# Redesigning an antibody against a plant lectin domain

A proline in one of the target's loops offered a rigid, nonpolar ring for an antibody to lean on. It belonged to the bulb-type lectin domain of EP1-like glycoprotein 2 from Arabidopsis thaliana, and the binder was an antibody Fv. None of these designs was made or assayed: structures and binding effects alike were predicted.

Target: EYDASYRFIESSNQSFFTSPFQLLFYNTTPSAYILALRVGLRRDESTMRWIWDANRNNPVGENATLSLGRNGNLVLAEADGRVKWQTNTANKGVTGFQILPNGNIVLHDKNGKFVWQSFD

Starting antibody: VH: QITLKESGPTLVKPTQTLTLTCSFSGFSFSTDNIILGWIRQPPGKALEWLALIYYNDYTTHTTSLKTRLTISKDTSKNQVVLTMTNMDPVDTATYYCARYEQSEGSLGLTRIIWGQGTTVTVSS VL: ELVLTQPPSVSAAPGQKVTISCSGSSSNNIILAVSWYQQLPGTAPKLLIYDDDKRASGIPDRFSGSKSGTSATLGITGLQTGDEADYYCGTYDISFEEYVFGGGTELTVL

This is the structural model for those sequences.
Amino acid sequence: EYDASYRFIESSNQSFFTSPFQLLFYNTTPSAYILALRVGLRRDESTMRWIWDANRNNPVGENATLSLGRNGNLVLAEADGRVKWQTNTANKGVTGFQILPNGNIVLHDKNGKFVWQSFD
Amino acid sequence: QITLKESGPTLVKPTQTLTLTCSFSGFSFSTDNIILGWIRQPPGKALEWLALIYYNDYTTHTTSLKTRLTISKDTSKNQVVLTMTNMDPVDTATYYCARYEQSEGSLGLTRIIWGQGTTVTVSS
Amino acid sequence: ELVLTQPPSVSAAPGQKVTISCSGSSSNNIILAVSWYQQLPGTAPKLLIYDDDKRASGIPDRFSGSKSGTSATLGITGLQTGDEADYYCGTYDISFEEYVFGGGTELTVL
């Protein structure tokens, strides 16, 4: 039910799916992925709209990862550990990650103040 | 000038379904910062939040009434509609339409602008 | 889920200062931006304070707000008989995606 070009991000502690938003790895060419946010129904690809991406001009490979470290830095890295994109939010008090209903991807502190946001 | 005006029946019988409409002007439902919803207040009691709807049709409802509430919008008419099933005398209240803003720079909703409210009595 | 607790009533003489507290249910909850609303008898609520400490347009500076930890406070100085009203705090509970009001505080000016 999903295009083989997509890889979904799964986490028990974070919501990467807030209907109608999905954060995932997307590619238009084999083995060259961008981390991107799309909006629309999962089962109707013709209505999907891409509203943000992290690395359009710096794609990652098949086994790249997105991780939120204990220090609060959100990092997109190749399988060999090379960092391809990051929020640069280490040690800035990040305690959470959210995709807001308006499509803004945010890292916030314990008081809900934004440390980083995709709308910037 | 932002305005919110509630309309609907002022008297319903127990078990009936209540439908309330909020007509708004002075803004459009085309921005990602506009959230509309409903709040009620039983006579002599505290405010009770009910439901919200976002421009993209994302909705949330108070947990205790989730199975009885539906909120929807009609963008062409500048209206938001609340439906509440299986009405009971304890649901007698003033029902307010409300407009919220998403907080800038932080999580949260802020700056509620209230309609004048409409009183609904549930009685046999 | 988040519960906001307010004293049921407060009173003070004209010209005096009063404070109204709004306490969250636990220290582990995220207490997002707090707003305060005034409801005069027979009327819809009106926004006084938003984002913890910012006054809404047209609200005089004798109304003030603050937040510390899981508690918020509305302060009113120079009390007038026209300030007799119910006052509510409100905030968004991100975990349950619900807006939450406190139980309200009845202010009497004696």
């Amino acid at each position: 039910e999903y295009d083989a070009s997509y890889r979904f991000i799964e986490s028990s502690n974070q919501s990467f799916f807030t209907s109608p938003f999905q954060l995932l790895f997307y590619n238009t060419t084999p083995s060259a992925y961008i981390l991107a946010l799309r909006v629309g129904l999962r089962r109707d690809e013709s209505t999907m709209r891409w509203i943000w991406d992290a690395n359009r001009n710096n794609p990652v490979g098949e086994n790249a990862t997105l991780s939120l470290g204990r220090n609060g830095n959100l990092v997109l890295a190749e399988a060999d550990g090379r960092v391809k994109w990051q929020t640069n939010t280490a040690n800035k008090g990040v305690t959470g990650f959210q995709i807001l209903p308006n499509g803004n991807i945010v890292l916030h502190d314990k008081n809900g103040k934004f440390v980083w946001q995709s709308f910037d | 000038q932002i305005t919110l005006k509630e309309s609907g029946p002022t008297l319903v019988k127990p078990t009936q379904t209540l439908t309330l409409t909020c007509s708004f002007s002075g803004f459009s439902f085309s921005t990602d910062n506009i959230i509309l919803g409903w709040i009620r207040q039983p006579p002599g009691k505290a405010l009770e939040w009910l439901a919200l709807i976002y421009y993209n049709d994302y909705t949330t409802h108070t947990t205790s009434l989730k199975t009885r509430l539906t909120i929807s919008k009609d963008t062409s008419k500048n209206q938001v509609v609340l439906t509440m099933t299986n009405m009971d005398p304890v649901d007698t209240a003033t029902y307010y339409c409300a407009r919220y803003e998403q907080s800038e720079g932080s999580l949260g909703l802020t700056r509620i602008i209230w309609g004048q409210g409409t009183t609904v009595t549930v009685s046999s | 889920e988040l519960v906001l607790t307010q004293p049921p009533s407060v009173s003070a003489a004209p010209g005096q200062k009063v404070t109204i507290s709004c306490s969250g249910s636990s220290s582990n909850n995220i207490i997002l931006a707090v707003s305060w609303y005034q409801q005069l008898p027979g009327t819809a609520p009106k926004l006084l304070i938003y984002d913890d400490d910012k006054r809404a347009s047209g609200i005089p500076d004798r109304f003030s707000g603050s937040k510390s930890g899981t508690s918020a406070t509305l302060g009113i100085t120079g009390l007038q008989t026209g300030d007799e009203a119910d006052y509510y705090c409100g905030t968004y509970d991100i975990s349950f995606e619900e807006y939450v009001f406190g139980g309200g505080t009845e202010l009497t000016v004696l």

Numbering ran sequentially along each chain. At the start, heavy Y54 and Y58 rested against that proline, target P101, and heavy N56 hydrogen-bonded to its backbone. In CDR-H3, heavy G105 and L107 paired backbone to backbone with target F114 and G112, respectively. A script chose the mutations, and each trial was compared with the best design so far, the baseline.

## Trial 1: heavy S106T, light I94P/S95N

Heavy S106T with light I94P/S95N gave a poorer predicted binder. Heavy S106 had lain against target K113, light I94 had grazed target Q98, and light S95 had no stable partner. The mutant could not be placed reliably, so the contacts singled out no culprit.

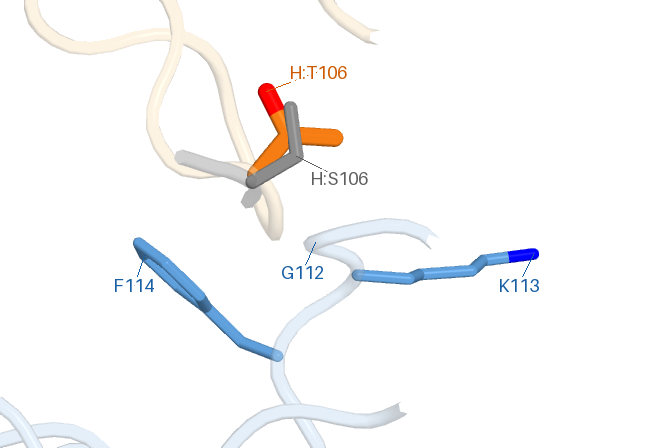
Heavy S106T beside target G112, K113 and F114, with the old side chain gray, the new one orange and target residues blue. Only one of the repeated predictions is pictured each time, with dashes for its possible hydrogen bonds; a bond that most other predictions lack is treated as absent in the text.

## Trial 2: heavy Y54F/Y55H

Heavy Y54F/Y55H was expected to reduce affinity. In CDR-H2, Y54 had pressed on target P101, while Y55 skimmed target N102. One mutation removed a hydroxyl and the other installed a smaller, more polar ring. Either might have mattered, but no dependable pose emerged.

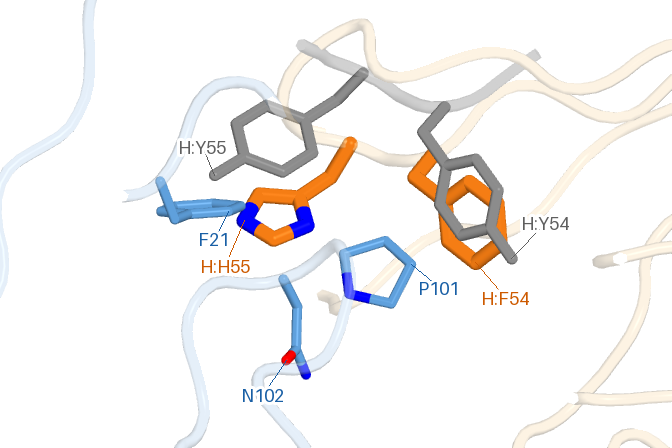
Heavy Y54F/Y55H with target F21, P101 and N102.

## Trial 3: heavy D32T/G105Y

With heavy D32T/G105Y, the antibody was less likely to bind, by the model. D32 in CDR-H1 had made no lasting contact, whereas G105 had bonded to the backbone of target F114. The new pose was uncertain. A bulky ring may have disturbed that pairing, though tyrosine was not tested alone.

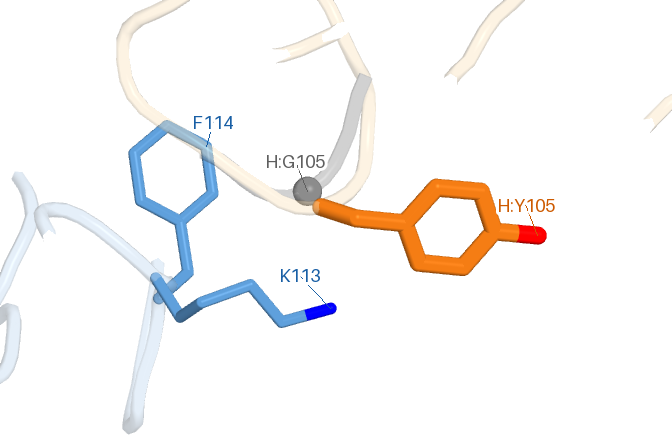
Heavy G105Y near target K113 and F114.

## Trial 4: heavy N33D/S106T, light I30E

Heavy N33D/S106T with light I30E brought a predicted gain and became the baseline. In CDR-L1, I30 had only brushed target K110; glutamate lay against target N111 and formed a salt bridge with target K113. Heavy D33 still grazed target N102, and heavy T106 still met target K113, making the new charge pair the likeliest explanation.

The antibody also shifted. Heavy N56 moved its hydrogen bond to the backbone of target S19, and light L32 reached target N111, while heavy Y58 and L107 left target P101 and L100, respectively.

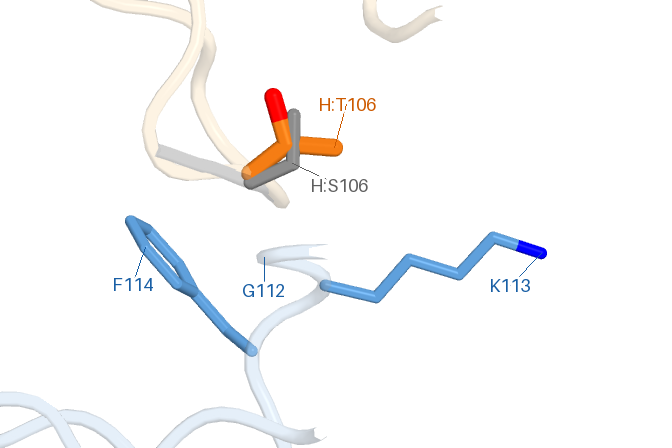
Heavy S106T with target G112, K113 and F114.

## Trial 5: heavy N56S/Q102D/L107Q

Heavy N56S/Q102D/L107Q caused a large predicted loss. N56 had bonded to target S19, Q102 had skimmed target L100, and L107 had nestled among target H108, G112 and F114. No reliable arrangement remained. Making that leucine polar was plausibly costly, but so were shortening N56 and putting a charge near a target leucine.

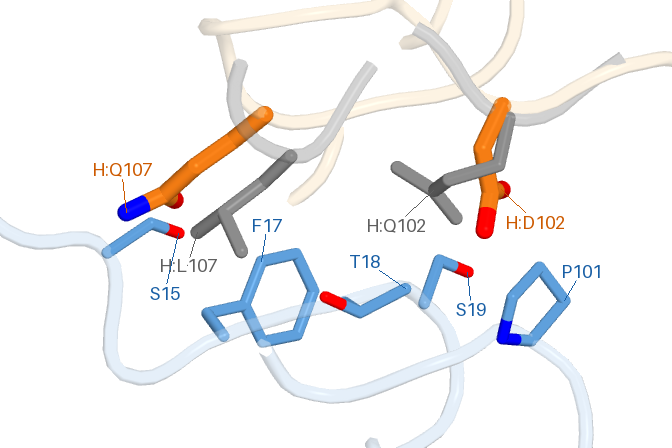
Heavy Q102D/L107Q with target S15, F17, T18, S19 and P101, the old binder overlaid on the new pose.

## Trial 6: heavy E104K, light I94P

Heavy E104K with light I94P was expected to enhance affinity, and both were kept. The glutamate had faintly touched target F114 and Q117, and the isoleucine target N111 and G112. Neither replacement held a steady contact, suggesting an indirect benefit, perhaps through charge or loop shape. Elsewhere, heavy D33 gained a hydrogen bond to target N102 and heavy N56 met target P101, while light L32 left target N111.

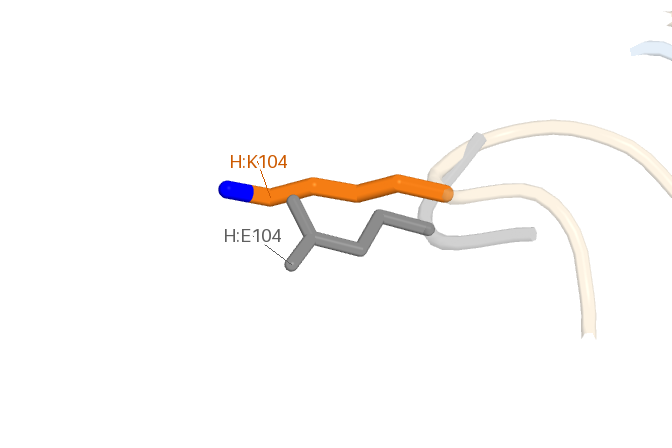
Heavy E104K, with no target residue close enough to draw.

## Trial 7: heavy Y58W/T59S

Heavy Y58W/T59S made a slightly better predicted binder and was carried forward. Y58 had lost its hold on the target, and the larger tryptophan reached target P101, a natural partner for an aromatic face. That may explain the edge, since heavy position 59 had no stable contact before or after. Light E30 lost a backbone hydrogen bond to target N111.

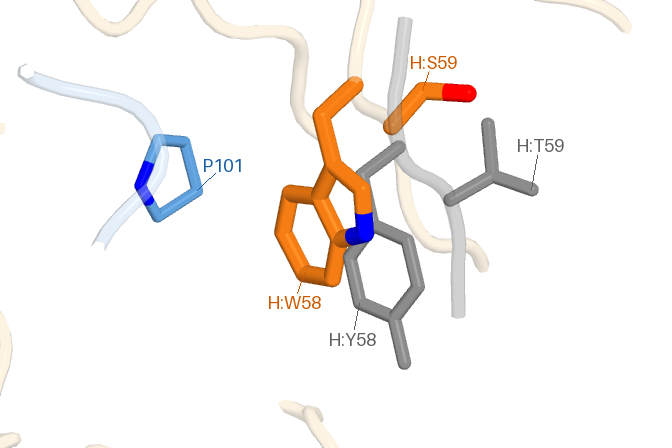
Heavy Y58W/T59S beside target P101.

## Trial 8: heavy K104Y

Heavy K104Y left the antibody far less likely to bind, by the model. In the current baseline, the lysine's backbone hydrogen-bonded to target Q117; with tyrosine, the complex had no trustworthy pose. Tyrosine has the same backbone groups, so the lost charge or the bulky ring was probably responsible.

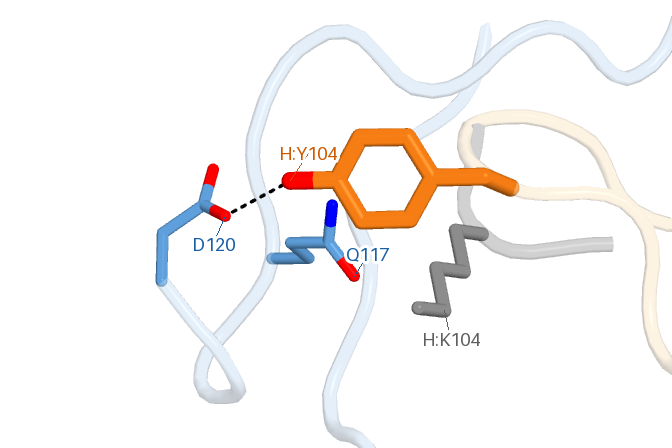
Heavy K104Y with target Q117 and D120.

## Trial 9: heavy Y100F, light D52N

Heavy Y100F with light D52N left predicted binding about the same, and neither was kept. Both positions lacked stable target contacts before and after, which fitted the result. Heavy D33 and L107 settled against target N102 and L100, respectively, while light L32 slipped off target G112.

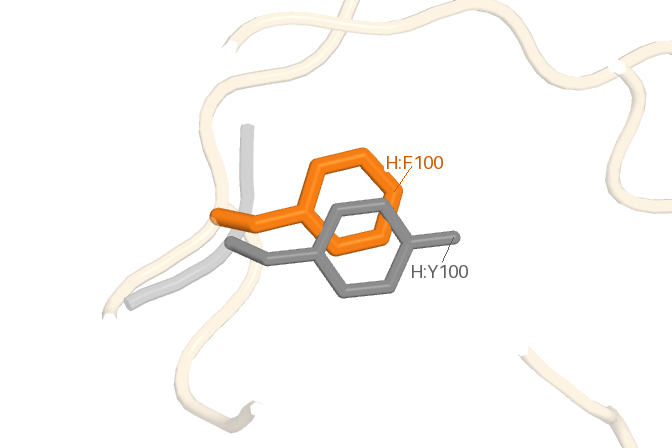
Heavy Y100F, with no target residue within drawing range.

## Trial 10: heavy Y54V/W58I

Heavy Y54V/W58I was a predicted loss. Valine still met target P101, but isoleucine gave up the proline and merely grazed target T18. The antibody shifted, gaining contacts through heavy Y55 but losing the bond from heavy K104 to target Q117. Branched side chains seemed poor substitutes for broad rings here.

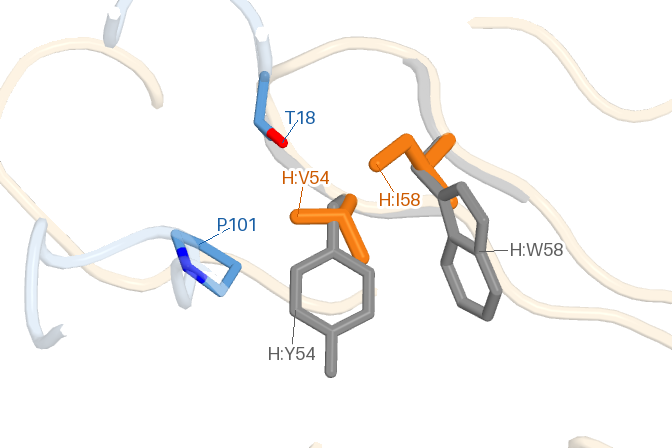
Heavy Y54V/W58I with target T18 and P101, the old binder overlaid on the new pose.

## Trial 11: heavy T106I

Heavy T106I was expected to reduce affinity. Isoleucine kept threonine's contact with target K113 and added target G112, and light E30 gained a salt bridge to target K110. However, heavy K104 lost its bond to target Q117, and light L32 left target G112. A small polar side chain may have suited this spot better, despite the added contacts.

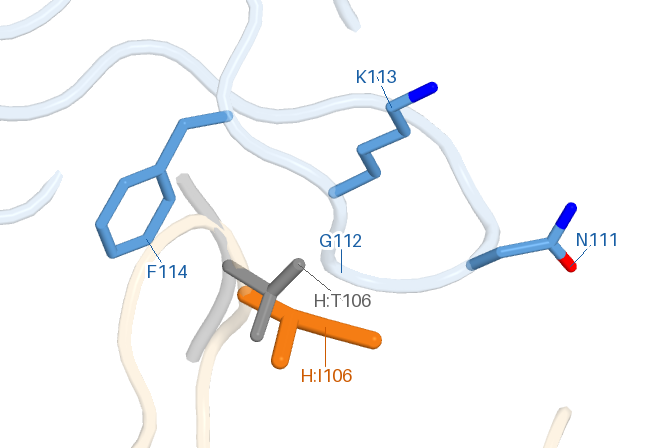
Heavy T106I alongside target N111, G112, K113 and F114.

## Trial 12: heavy G105L

Heavy G105L made little difference to predicted affinity and was not retained. The backbone bond to target F114 survived, while heavy W58 reached target T18 and heavy L107 reached target L100. This position apparently worked through its main chain and did not require glycine.

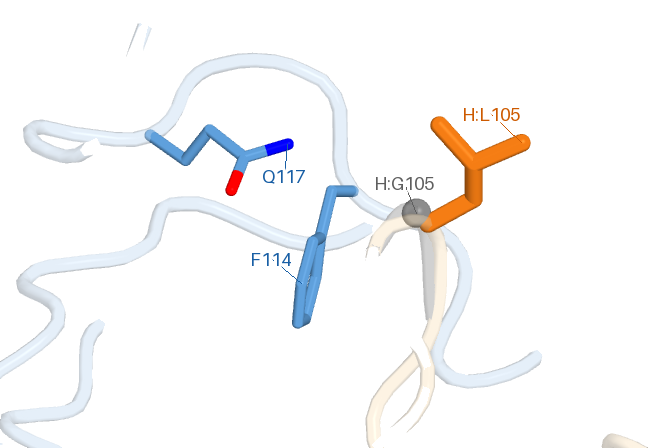
Heavy G105L near target F114 and Q117.

## Trial 13: heavy Q102M

Heavy Q102M produced a better predicted binder, the new baseline. Glutamine had only skimmed target L100 and N102, whereas methionine settled against both. Its flexible, nonpolar chain probably matched the target leucine better than an amide did. Because it came alone, this CDR-H3 mutation could take the credit.

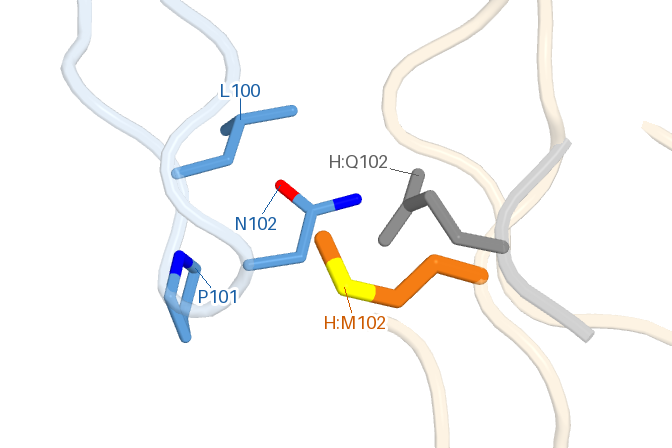
Heavy Q102M with target L100, P101 and N102.

## Trial 14: heavy M102Q, light S95T

Heavy M102Q with light S95T made binding less likely, by the model. The restored glutamine again scarcely reached target L100 and N102, and light position 95 remained without a partner. Losing methionine was the probable cause, and new contacts from heavy N56 to target P20 and P101 did not compensate.

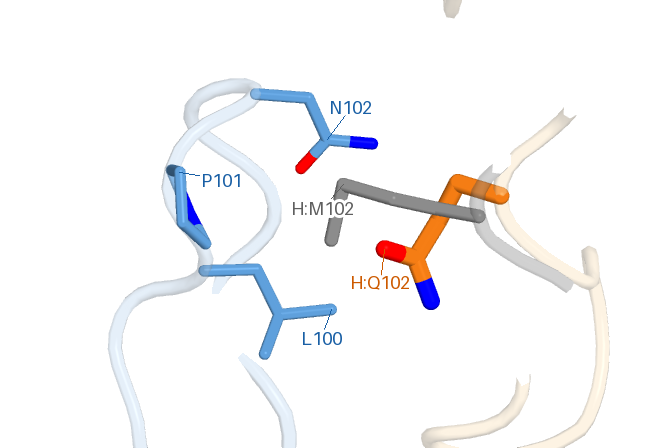
Heavy M102Q with target L100, P101 and N102.

## Trial 15: heavy Y54V, light E30H

A predicted loss followed heavy Y54V with light E30H. Valine stayed on target P101. Histidine lay against target K110 and N111 and bonded to the K110 backbone, but the salt bridge to target K113 vanished. As the pose shifted, heavy N56 and K104 lost their bonds to target S19 and Q117. Either mutation could have contributed.

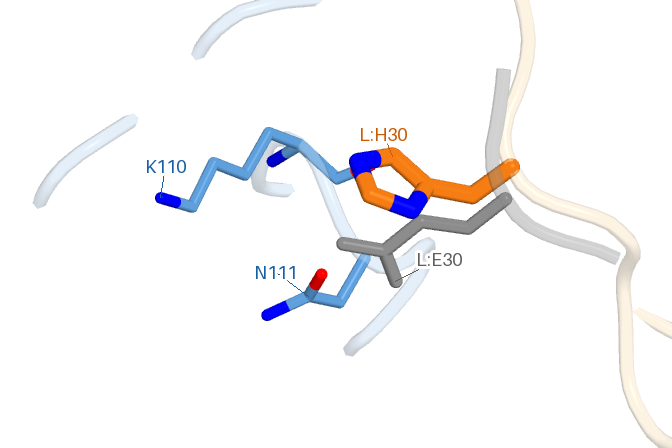
Light E30H with target K110 and N111, the old binder overlaid on the new pose.

## Trial 16: light E30I

Light E30I gave a far poorer predicted binder. Glutamate had engaged target N111 and paired with target K113; isoleucine only brushed target K110. The antibody moved, separating heavy N56 from target S19 and heavy M102 from target L100. This lone reversion suggested that the glutamate helped position the whole interface.

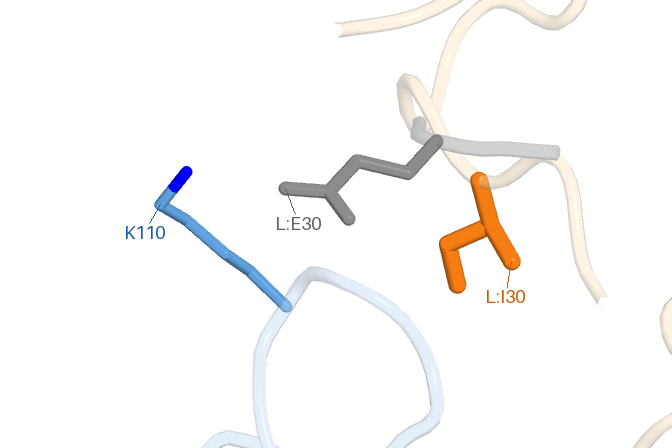
Light E30I with target K110, the old binder overlaid on the new pose.

## Trial 17: heavy D32Y/Y54M

Heavy D32Y/Y54M was expected to reduce affinity. Where aspartate had grazed target N102, tyrosine spread across target F21, V39 and N102, and methionine preserved the contact with target P101. Heavy Y55 gained contacts too. Yet heavy N56 lost its bond to target S19, and both heavy T106 and light E30 lost their hold on target K113, which perhaps outweighed the additions.

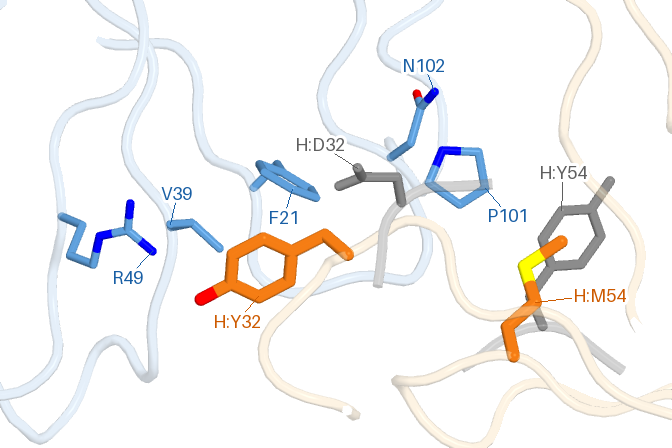
Heavy D32Y/Y54M among target F21, V39, R49, P101 and N102.

## Trial 18: heavy G105M

Heavy G105M was about as likely to bind as the baseline, by the model, and was not adopted. Like leucine, methionine preserved the backbone bond to target F114, again pointing to a main-chain role. Heavy Y55 picked up target P20 without evident benefit.

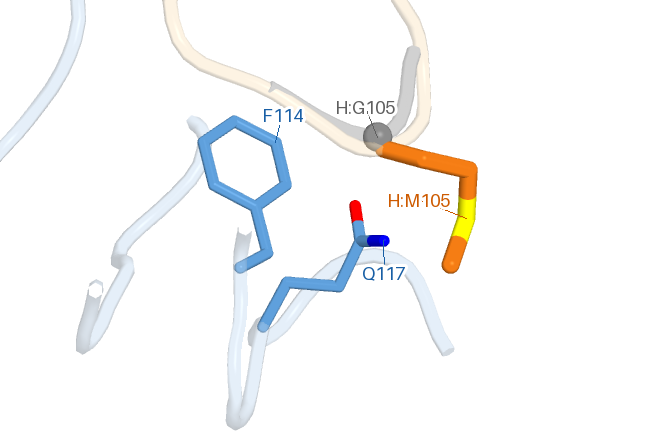
Heavy G105M near target F114 and Q117.

## The final design

The best design came from trial 13 and was a far better predicted binder than the start, with a confidently modelled interface. It carried heavy N33D/Y58W/T59S/Q102M/E104K/S106T and light I30E/I94P.

Final antibody: VH: QITLKESGPTLVKPTQTLTLTCSFSGFSFSTDDIILGWIRQPPGKALEWLALIYYNDWSTHTTSLKTRLTISKDTSKNQVVLTMTNMDPVDTATYYCARYEMSKGTLGLTRIIWGQGTTVTVSS VL: ELVLTQPPSVSAAPGQKVTISCSGSSSNNEILAVSWYQQLPGTAPKLLIYDDDKRASGIPDRFSGSKSGTSATLGITGLQTGDEADYYCGTYDPSFEEYVFGGGTELTVL

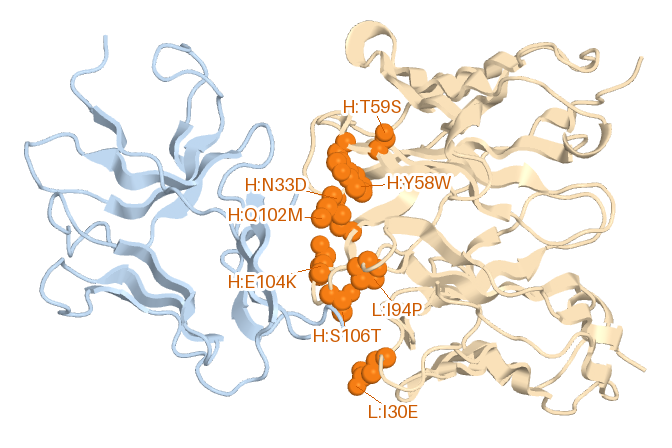
The whole final complex, with the target pale blue, the binder pale orange and side chains that differ from the start as orange spheres.

## What this target wanted

The predictions most clearly favored glutamate at light 30, paired with target K113, and nonpolar methionine at heavy 102, against target L100 and N102. Single mutations supported both.

Along CDR-H3, they favored backbone pairing from heavy 105 and 107 to target F114 and G112. Glycine, leucine and methionine all served at heavy 105, and threonine outperformed isoleucine at heavy 106. Heavy L107 fitted among target H108, G112 and F114, although its contribution was never isolated.

In CDR-H2, the predictions favored keeping heavy Y54 on target P101 and heavy N56 bonded to target S19, though these were only replaced alongside other mutations. The case for heavy W58 was weaker, as it was not among the final contacts.

The changes to avoid, by the model, were removing the acid at light 30, swapping heavy K104 for tyrosine, and adding contacts at the expense of those with target K113, S19 or Q117.